# An antibody Fv against the ATP synthase epsilon subunit

The starting design is an antibody Fv that sits across several strands and adjoining loops of its target, the ATP synthase F1 sector epsilon subunit from Actinomycetes.

Target: MASGRSLQVEVVSHEGRLWHGSAASVQIPTVDGSLGVLPGRQPLLAQLGEGAVTVTRSDEVTSFTVSGGFASVDNDYVTIVADHAIVVVQ

Starting design: VH: QVQLVQSGAEVKKPGASVKVSCKASGYTFTSDDINWMRQAPGQGLEWMGWIYPGNGDTTYADKFQGRVTFTLDTSISTAYMELSRLRSDDTAVYYCARWKEIGRDGPSTLDIWGQGTLVTVSS VL: DVVMTQSPLSLPVTLGQPASISCRSSQSLLNIVGNLLLHWYLQKPGQSPQLLIYLASKRFSGVPDRFSGSGSGTDFTLKISRVEAEDVGVYYCMQSYQYPYTFGQGTKLEIK

The predicted pose of the binder on its target:
Amino acid sequence: MASGRSLQVEVVSHEGRLWHGSAASVQIPTVDGSLGVLPGRQPLLAQLGEGAVTVTRSDEVTSFTVSGGFASVDNDYVTIVADHAIVVVQ
Amino acid sequence: QVQLVQSGAEVKKPGASVKVSCKASGYTFTSDDINWMRQAPGQGLEWMGWIYPGNGDTTYADKFQGRVTFTLDTSISTAYMELSRLRSDDTAVYYCARWKEIGRDGPSTLDIWGQGTLVTVSS
Amino acid sequence: DVVMTQSPLSLPVTLGQPASISCRSSQSLLNIVGNLLLHWYLQKPGQSPQLLIYLASKRFSGVPDRFSGSGSGTDFTLKISRVEAEDVGVYYCMQSYQYPYTFGQGTKLEIK
């Protein structure tokens, strides 16, 4: 379980911001494999692959299918800048 | 044209609450955060937090946590800021402003501000 | 909290002359993708703030090219190449690197 503060997450695409909020964790599909992010992670810049970005909060999970772009993690801010992204509706 | 129009000035007594409205027009209301700031007379600007109309999530500056609440009515593209347990040092002009993300051609900061709402707290 | 320190706090300027405003942050505002998360606003008398410069150096739409911004890490500068009467007001820098977002104290520019 995360210690300290939660992640601050935004998902941005070609069409603008798709999501903004706090999260316990984020799973990110990178070109080098799937990457899990928790609060306190050191700065990171990764190239997005194709797959699902999964944002996990204490009471819900939200997913975005992404294709291309970048993810950055810095000071518990997670920014997903996707070339293409679609919210996965349950 | 993008515009944020706020409700009119308020005079309140200590201990009361105030609710300021911020009506957006000219853009997709659910796309961008609405941030709230205040400015005491003759003083600088102070950030209070934001609300994201896309999902209703909020972040409050620690100083205001527990006294401020941000809410929305997306059917009329309006954000609200309610500040409770008012005291005289809450006298200020309160601003809403849109946070425009860098997601294509916009600035990555507060680009459009409302006209401000003076809240006066006096006994 | 990130402390933003502006200087000078008061800036009397002769019309047509250059002006320079400094802003210093208590920590670096450079993020991992190489953006400086520092912004400049002008609050003209009786008005709400308006965006001038974002990401340290990018001019917002409609802002005259006599306004320019620069900086690195913790030290930032707003320059006005030739001050005009309409430039009177209070200038604020703001950081958006981490919560709470914080503003400098303001620099009041006035014509002497």

All structures here are computed, and every verdict on binding is a prediction from scoring a modeled interface, with nothing measured. Numbering is sequential along each chain. Binder residues are marked VH or VL, and unmarked residues belong to the target.

VH covers the target from Arg17 to Ser22. VH Asp33 forms a salt bridge with Arg17, while VH Trp50, VH Tyr52 and VH Asn55 gather around His20. VH Asp57 pairs with the target's Arg57, and VH Glu101 lies against the like-charged Glu10. VL Ile32 and VL Val33 rest on the hydrophobic stretch from Pro43 to Leu45, and CDR-L3 reaches Gln8, Asp74, Asn75 and Tyr77.

Each variant carries one mutation and is compared with the parent, meaning the best design so far.

## CDR-L1 and CDR-H1

What does VL p.Asn31Ser do in CDR-L1? Predicted binding is much weaker, and the starting design remains the parent. The asparagine only grazes Asp74, yet with the shorter serine the Fv cannot be placed with confidence. So faint a contact does not explain so large a loss.

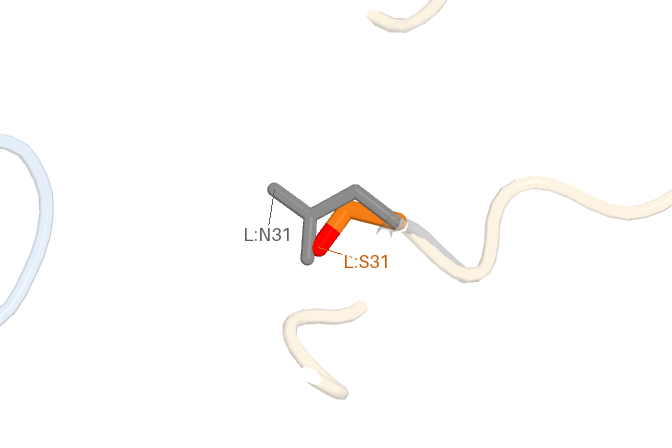
VL p.Asn31Ser is shown with the parent overlaid on the variant's pose, the old side chain gray and the new one orange; target residues, blue in these close-ups, are too distant to be drawn here. Throughout, dashed lines are the polar contacts of just the one model drawn; only those that persist from model to model count as bonds in the text.

How does VH p.Asp33Trp fare in CDR-H1? It is predicted to bind far worse and is dropped. The aspartate makes a salt bridge with Arg17 and a hydrogen bond to His20, whereas the variant has no reliable binding geometry. Tryptophan removes the negative charge and adds a bulky ring, and either could plausibly upset this polar site.

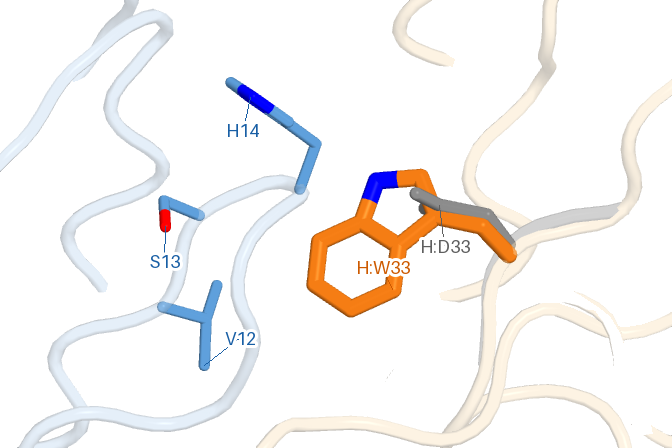
VH p.Asp33Trp appears with the target's Val12, Ser13 and His14, with the parent overlaid on the variant's pose.

What happens with a long, positive side chain in CDR-L1, as in VL p.Asn31Arg? Predicted binding is stronger, and this variant becomes the parent. Where asparagine skims Asp74, arginine hydrogen-bonds to its backbone and packs against both Asp74 and Tyr77. Its reach and charge seem suited to an acidic residue beside an aromatic one. Elsewhere, VH Arg104 gains a salt bridge with Asp83 and VL Gln98 settles against Tyr77, so the benefit may not be entirely local.

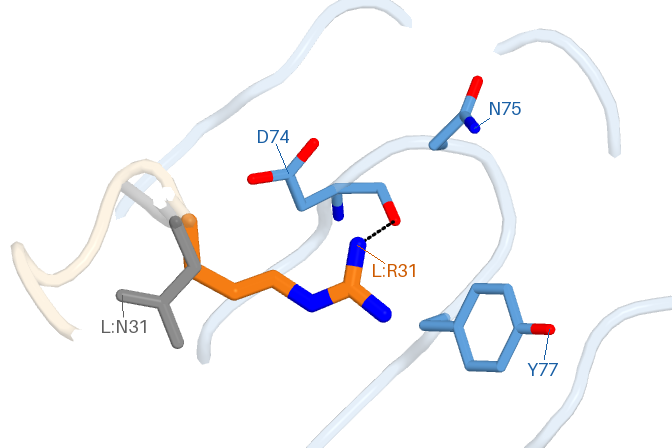
VL p.Asn31Arg is shown beside the target's Asp74, Asn75 and Tyr77.

## Around the target's His20 and Tyr77

What follows from VH p.Trp50Asn in CDR-H2? The mutation is predicted to be very harmful, so tryptophan stays. Its broad ring lies against His20 in the parent, and the variant yields no trustworthy model of the complex. A small amide probably cannot supply the surface that the histidine rests on.

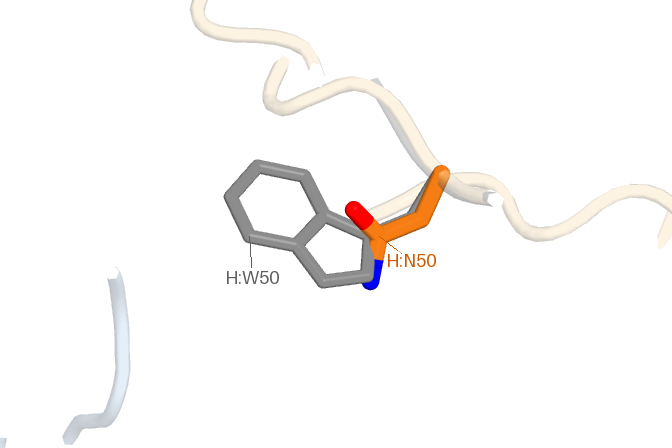
VH p.Trp50Asn is shown with the parent overlaid on the variant's pose and no target residue within drawing range.

How does one positive residue compare with another in VL p.Arg31Lys? Lysine is far inferior by the score, and arginine is kept. The parent's contacts with Asp74 and Tyr77 give way to an uncertain placement of the whole Fv. Charge alone appears insufficient at this CDR-L1 position. Arginine's flat guanidinium group may provide packing and hydrogen bonding that lysine's amine cannot match.

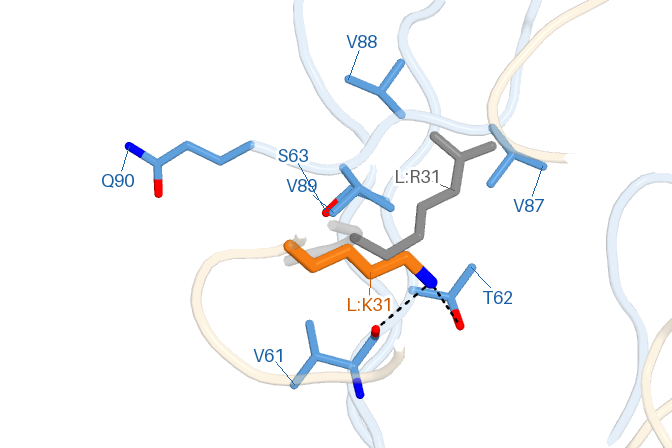
VL p.Arg31Lys appears with the target's Val61 to Ser63 and Val87 to Gln90, with the parent overlaid on the variant's pose.

What is the effect of VL p.Tyr99Pro in CDR-L3? It is predicted to impair binding severely and is set aside. The tyrosine packs against Gln8 and Tyr77, and its backbone hydrogen-bonds to Tyr77. No dependable arrangement emerges with proline, which lacks both the aromatic ring and a backbone NH and also restricts the loop's shape. Any of these differences could contribute.

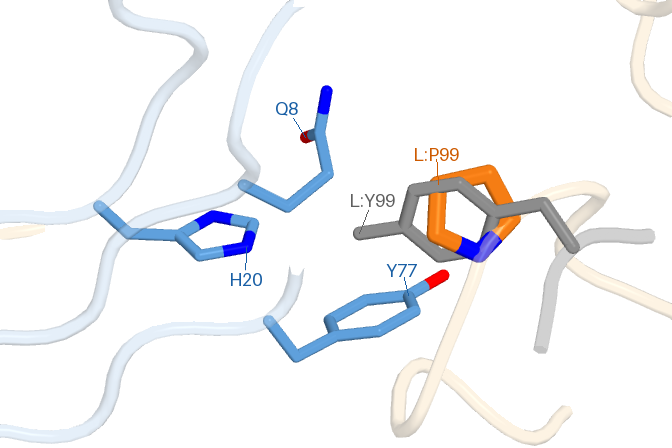
VL p.Tyr99Pro is shown with the target's Gln8, His20 and Tyr77.

## CDR-H3 and CDR-H2 along the target's strands

What comes of exchanging a ring for an acid in CDR-H3 with VH p.Trp99Glu? The variant is predicted to bind better and takes over as parent. Both side chains make only marginal contact with Arg17, and the salt bridge between VH Arg104 and Asp83 disappears. A negative charge near Arg17 may be favorable, but the direct contacts do not account for the gain.

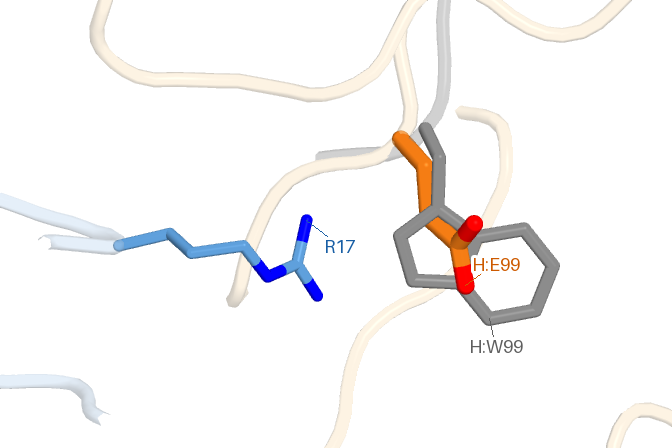
VH p.Trp99Glu is shown near the target's Arg17.

How does an acid fare in CDR-H2, with VH p.Asn55Asp? Predicted binding is far weaker, so the parent stands. The asparagine hydrogen-bonds to the backbone of His20, while the aspartate variant has no convincing fit. The two residues are nearly the same size, but aspartate is charged and its side chain cannot donate a hydrogen bond. That suggests this position needs a neutral donor.

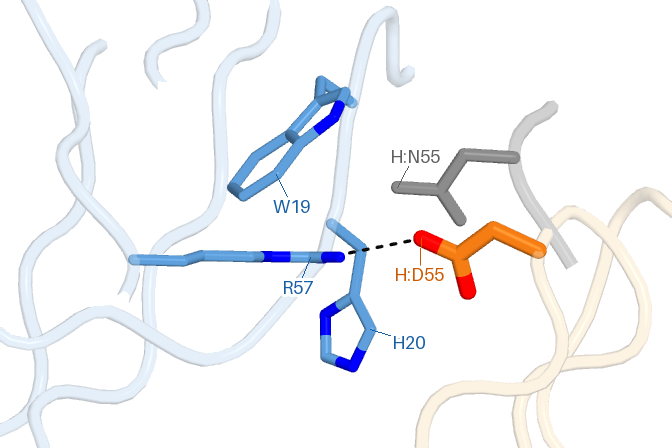
VH p.Asn55Asp appears with the target's Trp19, His20 and Arg57.

What does removing a CDR-H3 side chain do in VH p.Asp105Gly? The mutation is predicted to be harmless but brings no advantage, and it is not carried forward. Aspartate and glycine alike only brush Phe70 and Val81, consistent with a side chain that contributes little in this parent. A salt bridge that the parent makes between VH Glu101 and Arg17 is also lost, at no evident net cost.

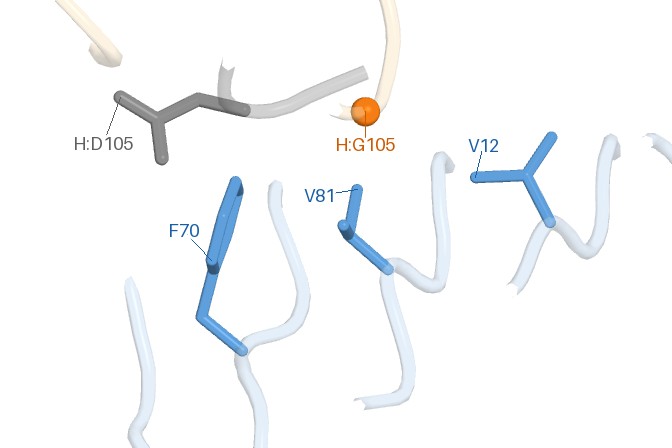
VH p.Asp105Gly is shown with the target's Val12, Phe70 and Val81.

And what does adding a side chain next door do, in VH p.Gly106Arg? This variant is predicted to bind worse, so glycine remains. The glycine sits at the edge of contact with Glu10, Val12 and Val81. Arginine packs against both valines and hydrogen-bonds to the backbone of Ser13. These added contacts may be outweighed by the cost of putting a charge on a hydrophobic patch, or of losing glycine's backbone freedom.

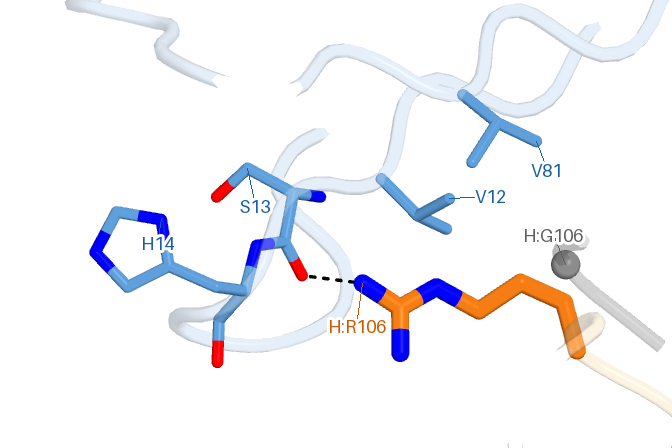
VH p.Gly106Arg appears with the target's Val12, Ser13, His14 and Val81.

What happens when VH p.Asp57Asn turns a CDR-H2 acid into an amide? The mutation is predicted to improve binding and enters the parent. Aspartate forms a salt bridge with the target's Arg57 and a hydrogen bond to the backbone of Ser22. Asparagine gives up both, stays against Gly21 and hydrogen-bonds to the backbone of His20. As at VH position 55, a neutral donor seems to suit this strand, and a salt bridge can be worth little when water competes for both charges.

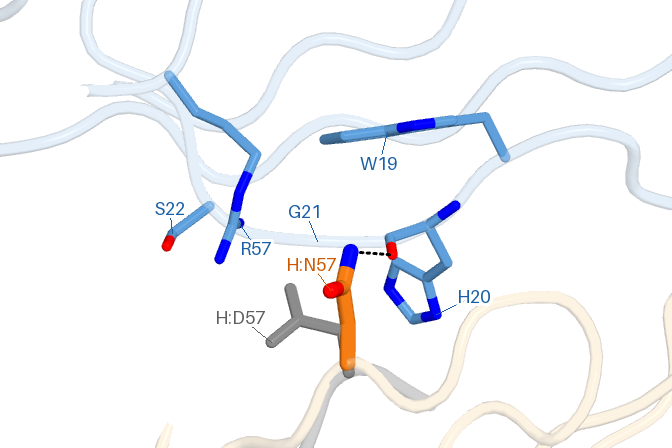
VH p.Asp57Asn is shown with the target's Trp19 to Ser22 and Arg57.

## Around the target's Asp74 and Arg17

How does the starting CDR-L1 residue perform in this parent, through VL p.Arg31Asn? It is inferior by the score, and arginine is retained. Packing against Asp74 and Tyr77 shrinks to a glancing contact with Asp74. The arginine no longer shows its hydrogen bond to the target's backbone in this parent, so its advantage probably does not rest on that bond alone.

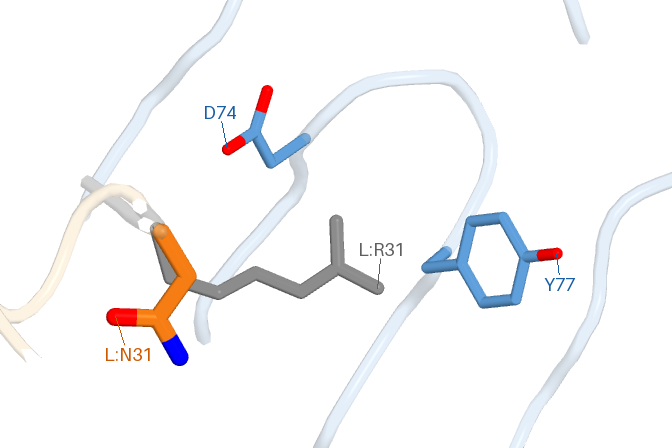
VL p.Arg31Asn appears beside the target's Asp74 and Tyr77.

What does a small hydrophobic residue do in CDR-H3, with VH p.Glu101Val? It is predicted to be helpful, and the variant becomes the parent. The glutamate lies against Val12, whereas valine lies against Arg17, whose long side chain offers some nonpolar surface. The gain may come from that packing or from removing a charge beside Val12. The glutamate's closeness to Glu10 in the starting design also suggests an awkward place for an acid.

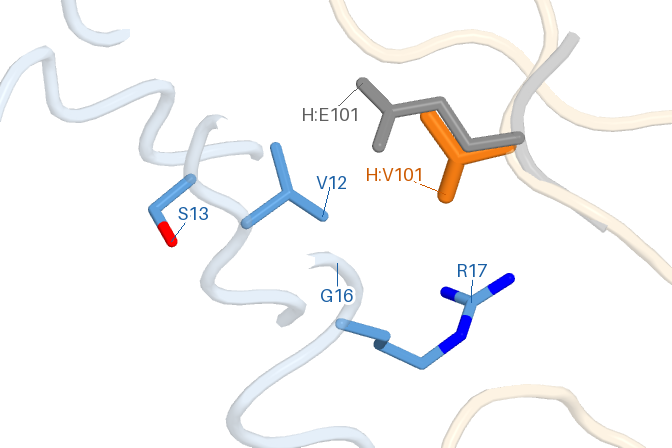
VH p.Glu101Val is shown with the target's Val12, Ser13, Gly16 and Arg17.

What results from VH p.Tyr52Arg in CDR-H2? Predicted binding is much weaker, and the mutation is discarded. The tyrosine spans Arg17, Leu18, Trp19 and His20 and hydrogen-bonds to the backbone of Arg17. With arginine, the Fv's position is left in doubt. Losing the ring likely removes a central packing surface, and a positive charge near Arg17 may add repulsion.

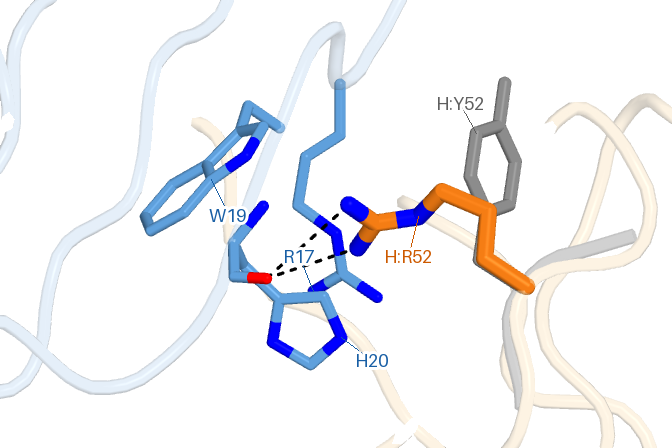
VH p.Tyr52Arg appears with the target's Arg17, Trp19 and His20, with the parent overlaid on the variant's pose.

How does CDR-H3 take a longer polar side chain, in VH p.Ser108Gln? The variant is predicted to bind worse, so serine stays. Serine just reaches Arg17, and glutamine makes similarly light contact with Arg17 and Glu10, while VH Val101 gains packing against Val12. These contacts leave the loss unexplained, though crowding within the loop is possible.

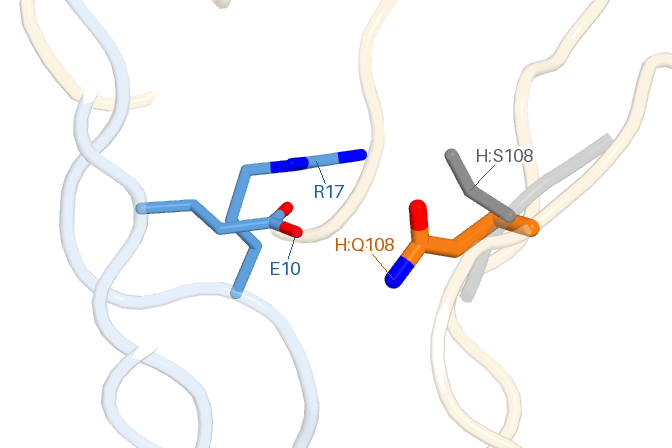
VH p.Ser108Gln is shown with the target's Glu10 and Arg17.

## CDR-H2 and the His20 strand

What does restoring the CDR-H2 acid with VH p.Asn57Asp do in this parent? It is predicted to impair binding, and asparagine is kept. The salt bridge to the target's Arg57 and the hydrogen bond to Ser22 return, while the bond to the His20 backbone goes. Extra packing of VH Asp33 on His20 and VH Val101 on Val12 does not make up the difference. The preference for the amide thus holds with either glutamate or valine at VH position 101.

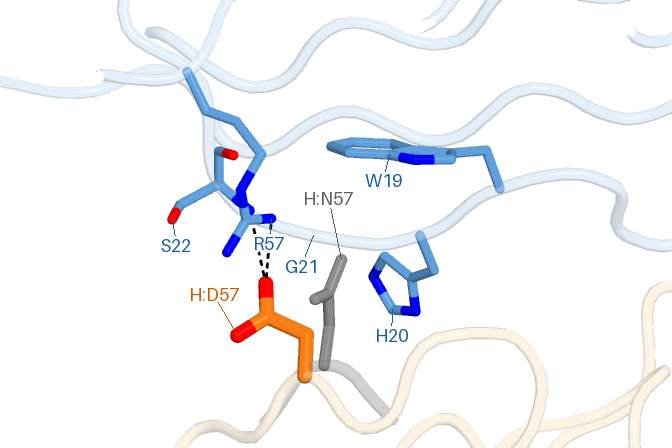
VH p.Asn57Asp appears with the target's Trp19 to Ser22 and Arg57.

How does a branched hydrophobic residue compare with the ring in VH p.Tyr52Ile? It is far inferior by the score, leaving the parent unchanged. Tyrosine covers Arg17 through His20, but the isoleucine variant cannot be modeled on the target with any assurance. Since both a charged and a nonpolar replacement fare badly, the site probably depends on tyrosine's flat ring, its hydroxyl or both.

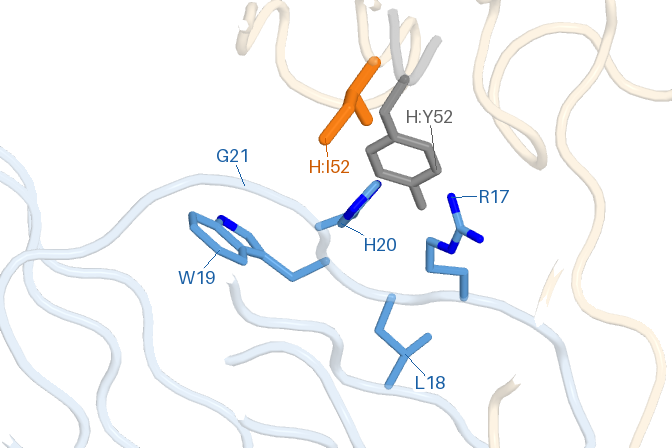
VH p.Tyr52Ile is shown with the target's Arg17 to Gly21.

## The whole interface

The highest-ranked design combines VL p.Asn31Arg with VH p.Asp57Asn, VH p.Trp99Glu and VH p.Glu101Val. It is predicted to bind far better than the starting design, and its interface is modeled with confidence.

Final design: VH: QVQLVQSGAEVKKPGASVKVSCKASGYTFTSDDINWMRQAPGQGLEWMGWIYPGNGNTTYADKFQGRVTFTLDTSISTAYMELSRLRSDDTAVYYCAREKVIGRDGPSTLDIWGQGTLVTVSS VL: DVVMTQSPLSLPVTLGQPASISCRSSQSLLRIVGNLLLHWYLQKPGQSPQLLIYLASKRFSGVPDRFSGSGSGTDFTLKISRVEAEDVGVYYCMQSYQYPYTFGQGTKLEIK

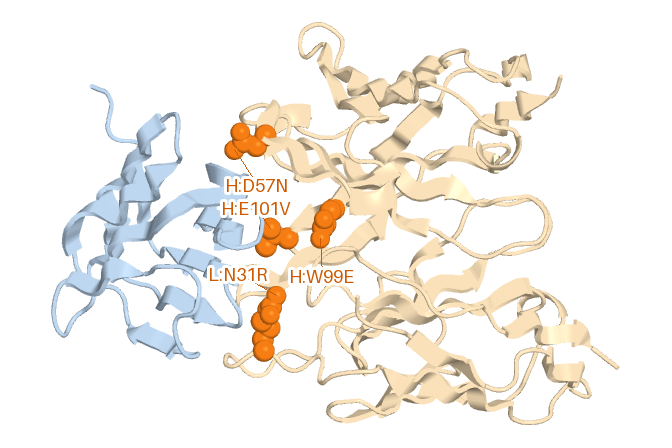
The whole final complex is shown with the target pale blue, the binder pale orange and the side chains that differ from the start as orange spheres.

Along the target's Arg17 to Gly21, the predictions favor aromatic packing flanked by neutral hydrogen-bond donors. VH Trp50 and VH Tyr52 supply the rings, VH Asn55 and VH Asn57 engage the His20 backbone, and VH Asp33 offers a compact negative partner for Arg17.

Around Asp74 and Tyr77, they favor arginine at VL position 31 and tyrosine at VL position 99. VL Ile32 and VL Val33 cover the neighboring hydrophobic patch, and VL Tyr97 hydrogen-bonds to Asp74 and Asn75, although no variant tests these residues.

In CDR-H3, the predicted preferences are glutamate over tryptophan at VH position 99, a small hydrophobic residue at VH position 101, and small residues at VH positions 106 and 108. VH position 105 tolerates glycine.

The predictions argue against giving up the rings around His20 and Tyr77, placing acids at VH positions 55 and 57, or treating lysine as equivalent to arginine at VL position 31. On this target, an extra contact or salt bridge does not by itself mean stronger predicted binding.